Mutational analysis of a minibinder against a NUDIX domain-containing protein

The binder covers a surface of loops, strands and parts of helices on a NUDIX domain-containing protein from Alphaproteobacteria, where charged side chains mix with aromatic and aliphatic ones. All structures and effects on binding described here are computed, not measured, and may be mistaken.

Target sequence: MGRLSKGITFGVRGLVLDGDRVLLVRHSYVPGWYLPGGAVEPRESAVDAIRRELLEEANLTVTGTPVLAGLFFNREMAARDHIALYHVTDWTLPALPKPNHEIVAVDFFPLAALPEGTTAATRRRLDEHLTGAAPSPTW

Starting binder sequence: EPLNMDAPDPELAALTDDEKVAIFASAWREKHKGDDSGPAVWRMMDGEDRAIFLKLYKRGVASPNKNPEALEEYNKLMPVLKRKYERRLARQ

Co-folded model of the target and the binder:
Amino acid sequence: MGRLSKGITFGVRGLVLDGDRVLLVRHSYVPGWYLPGGAVEPRESAVDAIRRELLEEANLTVTGTPVLAGLFFNREMAARDHIALYHVTDWTLPALPKPNHEIVAVDFFPLAALPEGTTAATRRRLDEHLTGAAPSPTW
Amino acid sequence: EPLNMDAPDPELAALTDDEKVAIFASAWREKHKGDDSGPAVWRMMDGEDRAIFLKLYKRGVASPNKNPEALEEYNKLMPVLKRKYERRLARQ
Repeated sequence: MGRLSKGITFGVRGLVLDGDRVLLVRHSYVPGWYLPGGAVEPRESAVDAIRRELLEEANLTVTGTPVLAGLFFNREMAARDHIALYHVTDWTLPALPKPNHEIVAVDFFPLAALPEGTTAATRRRLDEHLTGAAPSPTW
Repeated sequence: EPLNMDAPDPELAALTDDEKVAIFASAWREKHKGDDSGPAVWRMMDGEDRAIFLKLYKRGVASPNKNPEALEEYNKLMPVLKRKYERRLARQ
């Protein structure tokens, strides 16, 4: 067996839109607003990972099939990290979740007025969506 | 200097995978009373969480001029990772 530290890291992020608003999360341990998501677990497809992460982080149940928008090399980690972005268009949300030890805020924000501290990667993905530009190969 | 989590860090990008795991595992043992599960936790972390850790650790713990914001966020991060990944480890 190869050492597990040499495997590919693979994560998913969700672009969840409600009209002209986008779902963002704020973590307890880092400044900024991020697209929701996380690592793909063993025995889990990328689509199943984004379903699980949206439920865990945002109390959001995906009801349709997320559409892969792009696969991005995460240049900062350099060697073996990739992120799949999914557009999530069919979902239900009974209520936004209460803050917890990991996620201190979850909400929908206007695309025209993203909150202070929205990360540069998040802004790049949203700009690609809004302009119809081809996705960058890097996150 | 203000904490900027969006700034690229070529020094961190130049670390090998083994060096990154070793840094995390050492930090994990230090923070969690010698707990040896750091490498398993690292394997479950996505790349953004890994980058967050490396940046906060470098600026808040390993720097001779510790950034107080980075140290504060680092001290929040490590218990969050423990809580988050203990459940996933137990499911194995």

Each round mutates the best binder so far, called the template, and is compared with it. Mutations are always in the binder and come in pairs, so their separate effects are generally unresolved.

Round 1. Ala13Trp/Gly47Arg is strongly disfavored by the calculation. No reliable complex is predicted. Ala13, in helix 1, only grazes target Glu76 and Ala78, while Gly47, in helix 4, lies at the edge of contact with target Asn74, Met77 and Asp81. Both small residues become very large ones, so crowding is a plausible cause.

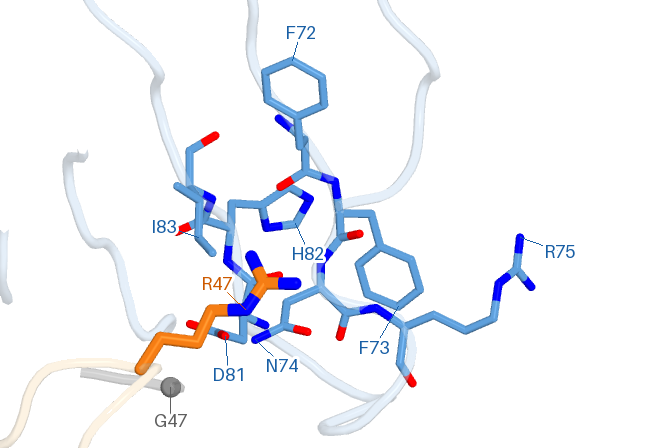
Gly47Arg overlaid on the template pose near target Asn74, Asp81 and Ile83, with the old side chain gray, the new one orange and target residues blue. These views use one predicted model apiece and draw its polar contacts as dashes; the text goes by what most predictions agree on, which may be fewer bonds.

Round 2. The calculation favors Ala51Leu/Arg88Lys. In helix 4, Ala51 rests against target Met77, and the longer leucine reaches Glu76 as well, probably extending the nonpolar contact. In helix 5, Lys88 gives up the arginine's packing on target Glu41 but preserves the salt bridges to Glu41, Glu53 and Glu56, still near the like-charged Arg52. Binder Arg91 gains a bridge to target Glu56, while binder Lys55 loses its bridge to Glu76. Both mutations enter the template.

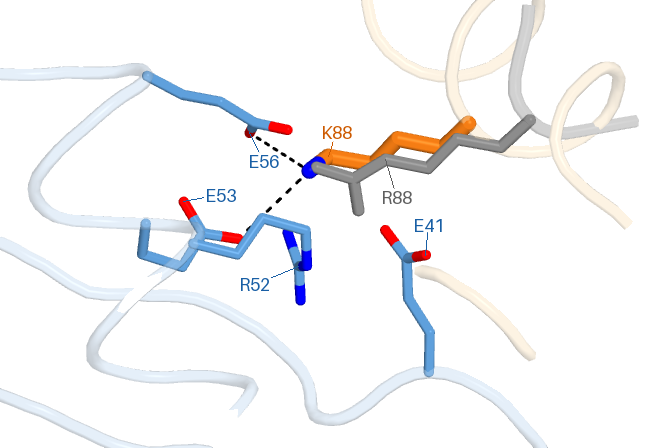
Arg88Lys among target Glu41, Arg52, Glu53 and Glu56.

Round 3. Asp6Ala/Asp17Met is heavily disfavored and yields no dependable pose. Asp6, in the N-terminal loop, lies against target Thr119 and Ala120 and hydrogen bonds to the Ala120 backbone, which an alanine side chain cannot do. Asp17, in helix 2, only brushes target Met77, Ala78 and Arg80 in this template, although methionine would remove a negative charge near that arginine.

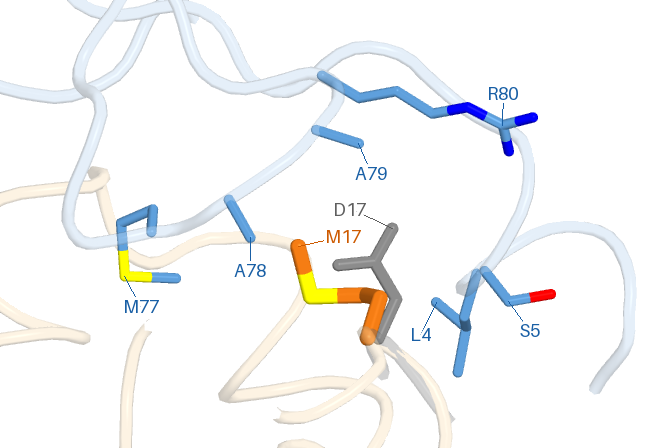
Asp17Met with target Met77, Ala78 and Arg80.

Round 4. For Leu3Glu/Arg91Asn, the calculation favors the template. Leu3, in the N-terminal loop, sits on target Val30 and Pro31, a nonpolar patch poorly suited to glutamate. Arg91, in helix 5, pairs with target Glu41 and Glu56, whereas asparagine is shorter and neutral. Neither new residue holds a persistent target contact, and either loss could explain the result.

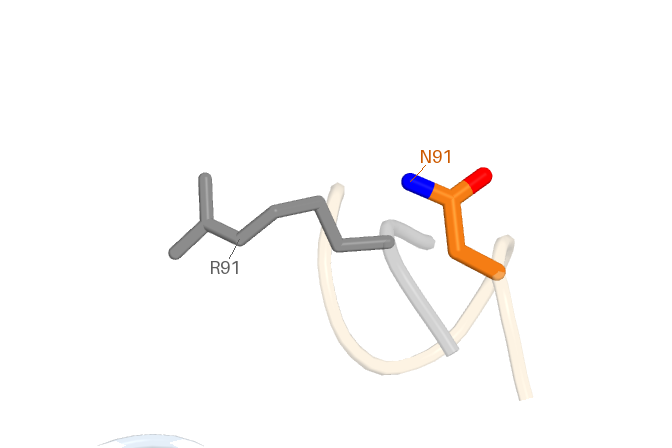
Arg91Asn, with the old binder overlaid on the new pose and no target residue near enough to draw.

Round 5. Met5Gln/Asp17Leu is disfavored by a wide margin. Met5, in the N-terminal loop, leans on target Val30, and the more polar glutamine makes no lasting contact. Leu17 merely skims target Ser5, so its nonpolar side chain finds little to bury against. A new salt bridge from binder Asp6 to target Arg124 evidently does not compensate.

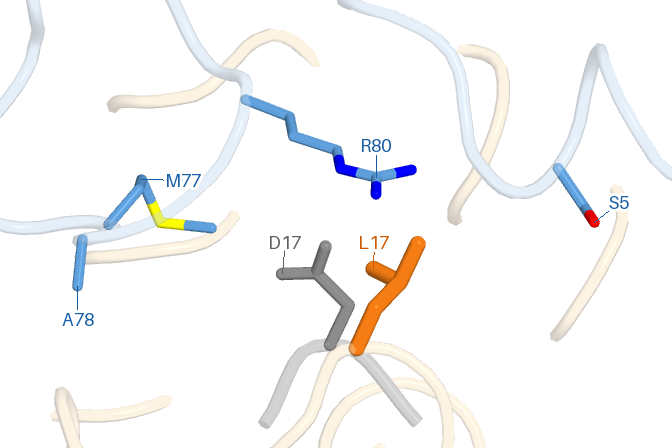
Asp17Leu with target Ser5, Met77, Ala78 and Arg80.

Round 6. Met44His/Leu77Asn is strongly favored by the calculation. In helix 3, Met44 contacts target Glu41, whereas the histidine lies against Pro42. In helix 5, Asn77 touches target Tyr29 just as the leucine does. Binder Asp46 gains a hydrogen bond to the target Ala39 backbone, and binder Leu81 and Lys84 close in on Tyr29, although Lys88 loses its bridge to target Glu41. The benefit may come from this wider resettling of the interface. The pair is carried forward.

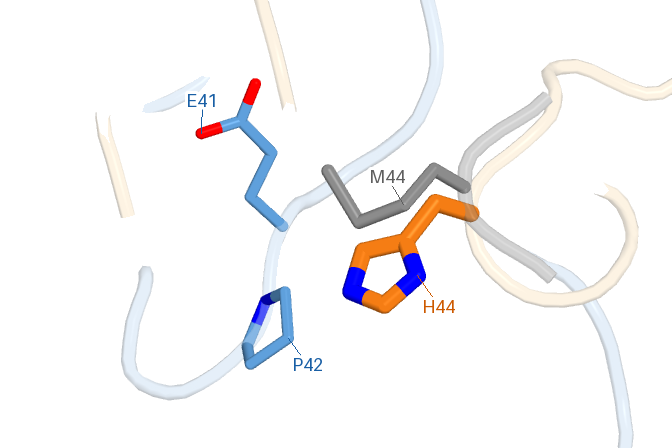
Met44His beside target Glu41 and Pro42.

Round 7. The calculation strongly disfavors Asp49His/Ile52Met, both in helix 4. Asp49 hydrogen bonds to target Tyr29, while histidine touches Tyr29 and Val30 without that bond. Ile52 covers target Tyr29 and Val30, and methionine shifts to Val30 and Pro31. Binder Leu3, Met5 and Asp6 also lose contacts, suggesting that the new side chains unsettle both the hold on Tyr29 and the binder's N-terminal loop.

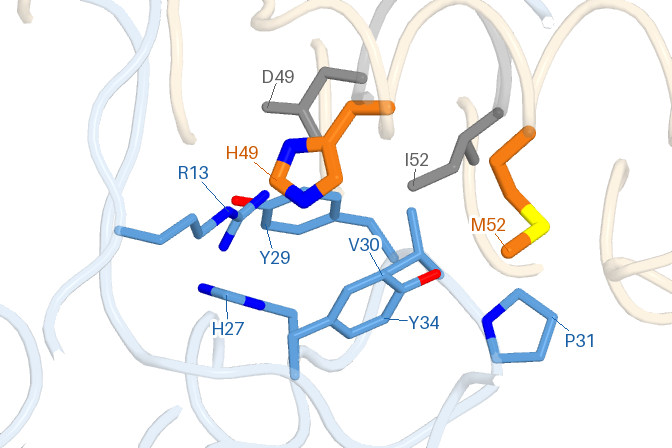
Asp49His/Ile52Met around target Tyr29, Val30 and Pro31.

Round 8. Lys88Tyr/Gln92Lys is sharply disfavored. Tyrosine settles against target Glu41 and Pro42 but cannot replace the lysine's salt bridges to Glu53 and Glu56. At the C-terminus, Gln92 hydrogen bonds to target Glu41, whereas Lys92 finds no stable partner. Binder Asp49 and Leu81 also let go of target Tyr29. Moving the positive charge to the chain end thus appears to be a poor exchange.

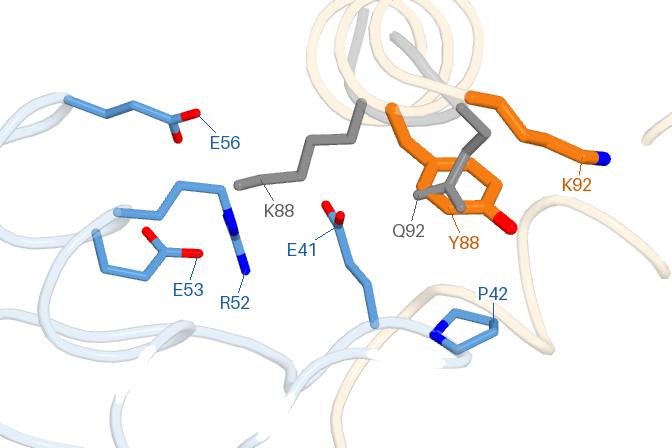
Lys88Tyr/Gln92Lys near target Glu41, Pro42, Glu53 and Glu56.

Round 9. With Ile52Lys/Leu81Tyr, the calculation strongly favors the template and gives the variant no trustworthy placement. Ile52 and, from helix 5, Leu81 both press on target Tyr29, and Ile52 also meets Val30. Lysine would bring a charge into this nonpolar contact, and tyrosine may be too bulky to replace the leucine.

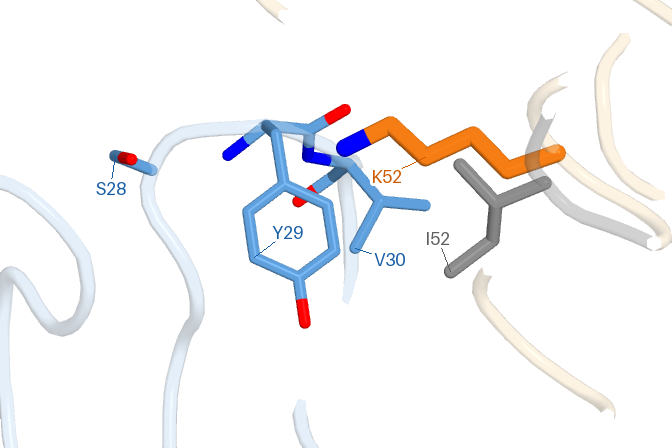
Ile52Lys overlaid on the template pose at target Ser28, Tyr29 and Val30.

Round 10. Asp17Glu/Lys88Arg is disfavored, although both charges are conserved. In this template Asp17 forms a salt bridge with target Arg80, which the longer glutamate loses, only grazing Met77 and Ala78. Arg88 keeps the bridges to target Glu53 and Glu56 and adds one to Glu102. The contacts therefore point toward position 17 as the cost, without establishing it.

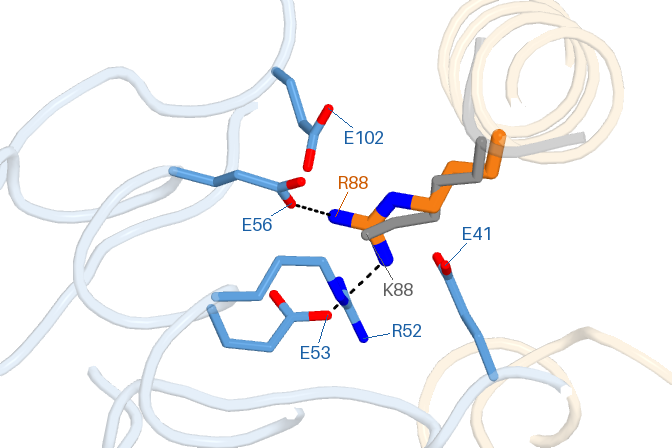
Lys88Arg with target Arg52, Glu53, Glu56 and Glu102.

Round 11. Arg43Lys/Lys84Tyr is strongly disfavored by the calculation, and its pose is unresolved. Arg43, in helix 3, rests on target Leu4, and lysine is a conservative replacement. Lys84, in helix 5, lies against target Tyr29 and Glu102, forming a hydrogen bond with the first and a salt bridge with the second. Tyrosine cannot supply that charge, making it the more suspect mutation.

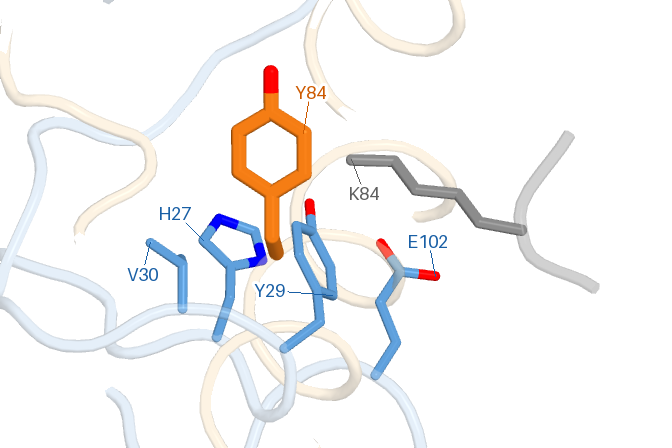
Lys84Tyr overlaid on the template pose near target Tyr29 and Glu102.

Round 12. The calculation heavily disfavors Arg43Met/Glu48Ile. Met43 retains the arginine's contact with target Leu4. In helix 4, Glu48 lies against target Tyr34, and isoleucine turns to Ile83 instead. Nearby, binder Asp46 and Asp49 lose their hydrogen bonds to the target Ala39 backbone and Tyr29. Removing an acid from this stretch may disturb its polar interactions more than the new nonpolar contact can repay.

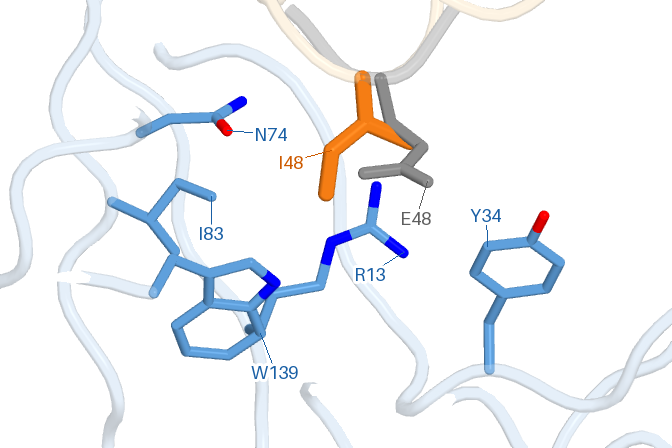
Glu48Ile among target Arg13, Tyr34, Ile83 and Trp139.

Round 13. Met5Phe/Lys88Gln is strongly disfavored, with no credible docking arrangement. Phenylalanine is nonpolar like Met5, but its rigid ring may fit less well against target Val30. Glutamine removes the charge that pairs with target Glu53 and Glu56, a loss shared with the tyrosine of round 8.

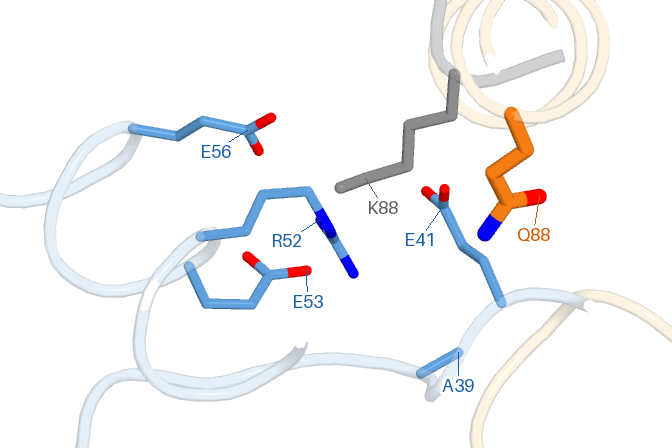
Lys88Gln near target Glu41, Arg52, Glu53 and Glu56.

Round 14. The template is favored by far over Pro8Asp/Val21Lys, whose placement is uncertain. Pro8, in the N-terminal loop, lightly touches target Glu76, so aspartate would put like charges together while making the loop more flexible. Val21, in helix 2, sits against target Ser5, where a long, charged lysine may be hard to accommodate.

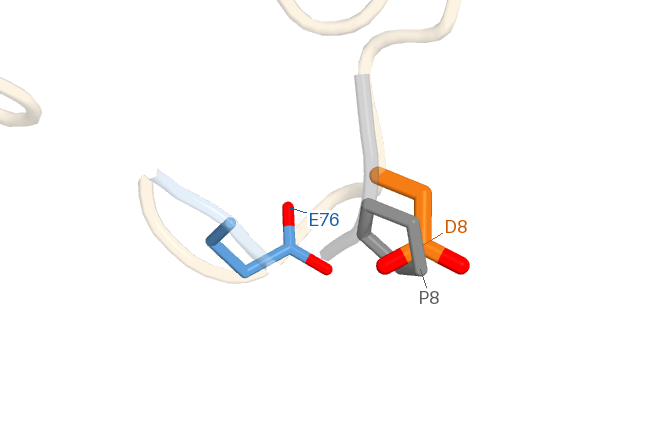
Pro8Asp overlaid on the template pose beside target Glu76.

Round 15. Pro8Arg/Lys84Arg is strongly disfavored by the calculation. Arg8 turns the proline's marginal contact with target Glu76 into a salt bridge, and Arg84 reproduces the lysine's interactions with Tyr29 and Glu102. These local contacts do not explain the outcome. Elsewhere, binder Asp46 and Asp49 again lose their hydrogen bonds to target Ala39 and Tyr29, which may reflect a less favorable seating of the binder.

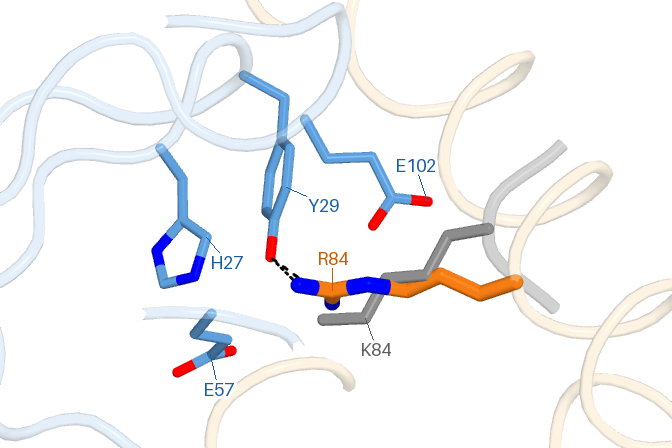
Lys84Arg with target His27, Tyr29, Glu57 and Glu102.

Round 16. Leu51Ile/Lys84Leu is also heavily disfavored, and the complex cannot be modelled with confidence. Isoleucine branches closer to the backbone than leucine and may fit differently against target Glu76 and Met77. Leu84 can provide neither the hydrogen bond to target Tyr29 nor the salt bridge to Glu102.

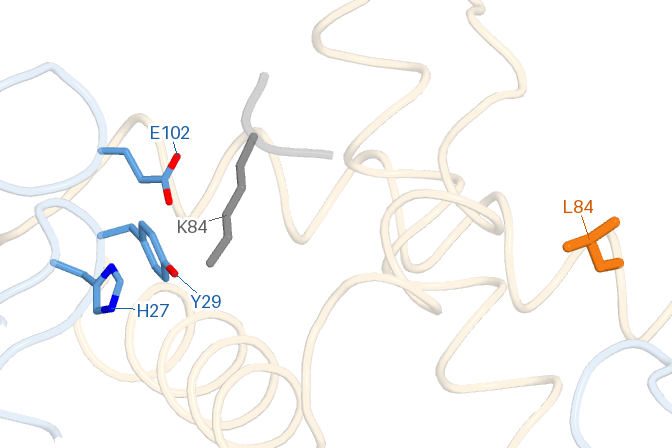
Lys84Leu overlaid on the template pose near target His27, Tyr29 and Glu102.

Round 17. The calculation strongly disfavors Val80Phe/Lys84Arg and finds no convincing pose. Val80, in helix 5, abuts target Tyr29, where phenylalanine could be too large. Arg84 is compatible with a defined complex in round 15, which suggests a role for Phe80 in losing the pose, although both variants containing Arg84 fare poorly.

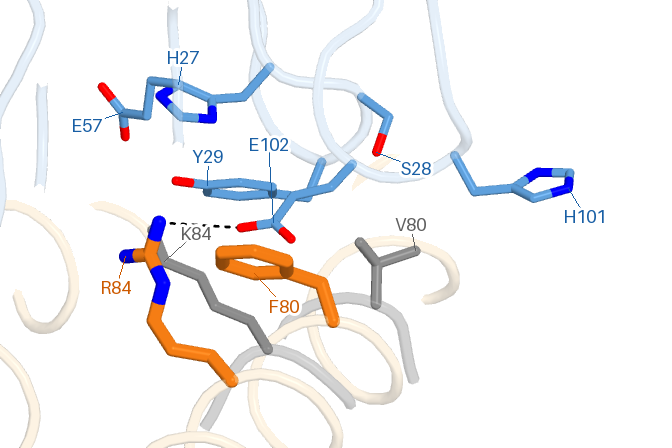
Val80Phe/Lys84Arg near target Tyr29, His101 and Glu102.

Round 18. Glu73Tyr/Asn77Leu is favored by the calculation. Glu73, in helix 5, has no persistent target contact in the template, whereas the tyrosine lies along target Ser28, Tyr29, Val30 and Pro31. A broad aromatic ring plausibly suits this largely nonpolar loop better than a carboxylate does. Leu77 restores the starting residue and maintains the contact with Tyr29. Binder Met5, Lys55 and Lys76 gain contacts with target Pro31, Glu76 and Tyr29, respectively, while binder His44 leaves target Pro42 and Asp46 loses its bond to Ala39. This variant becomes the template.

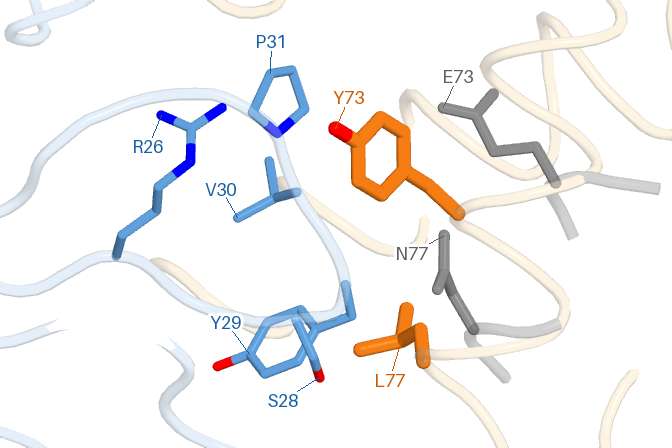
Glu73Tyr/Asn77Leu along target Ser28, Tyr29, Val30 and Pro31.

Round 19. Asp9Glu/Met45Glu is disfavored by a large margin and lacks a reliable pose. Both are loop positions at the fringe of the interface, with Asp9 just reaching target Glu76 and Met45 just reaching target Ala39. Such faint contacts leave the result unexplained, although Glu45 would add another negative charge beside binder Asp46 and Glu48.

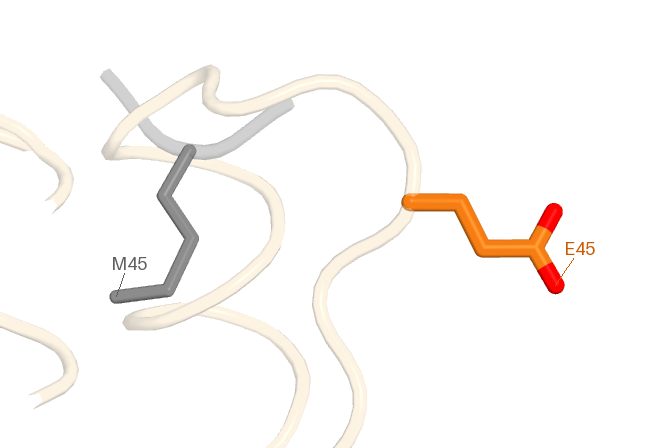
Met45Glu overlaid on the template pose, with no target residue within drawing distance.

The best design overall comes from round 18. It differs from the start by Met44His/Ala51Leu/Glu73Tyr/Arg88Lys, is strongly favored over it by the calculation, and has a confidently predicted interface.

Final binder sequence: EPLNMDAPDPELAALTDDEKVAIFASAWREKHKGDDSGPAVWRHMDGEDRLIFLKLYKRGVASPNKNPEALEYYNKLMPVLKRKYERKLARQ

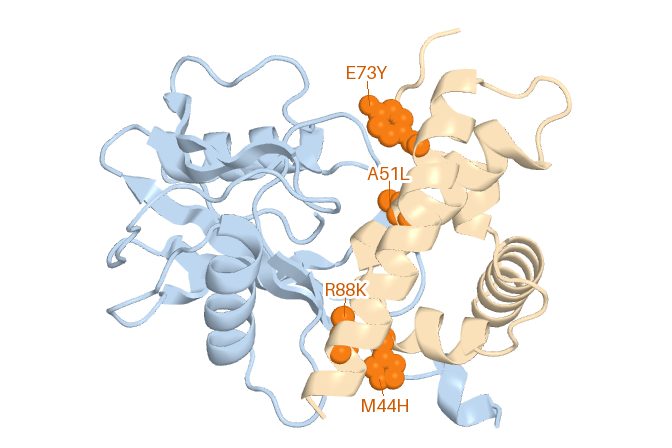
The final complex, with the target pale blue, the binder pale orange and side chains that differ from the start shown as orange spheres.

The predictions favor a binder that encloses the target's Tyr29–Val30–Pro31 loop in nonpolar side chains. Binder Leu3, Met5, Ile52, Tyr73 and Val80 provide this cover, position 77 accepts leucine or asparagine, and Asp49 adds a hydrogen bond to Tyr29 that is lost in several strongly disfavored variants. A second patch, at target Glu76 and Met77, suits leucine at binder position 51, with Lys55 pairing with Glu76.

Around these patches, the predictions favor complementary polar groups. In the final model, binder Asp46 and Glu48 pair with target Arg13, Asp17 pairs with Arg80, and Asp6 bonds to the Ala120 backbone. Helix 5 presents positive charges, with Lys84 and Arg87 meeting target Glu102, Arg91 meeting Glu41 and Glu56, and Lys88 resting against Glu41.

On the evidence of paired mutations, the changes to avoid are charged or polar residues at binder positions 3, 5 and 52, large additions at 13, 47, 80 and 81, and loss of charge at 6, 48, 49, 84, 88 and 91. Even conserving charge is no guarantee, since the predictions favor keeping aspartate at 17 and lysine at 84 over every variant that replaces them.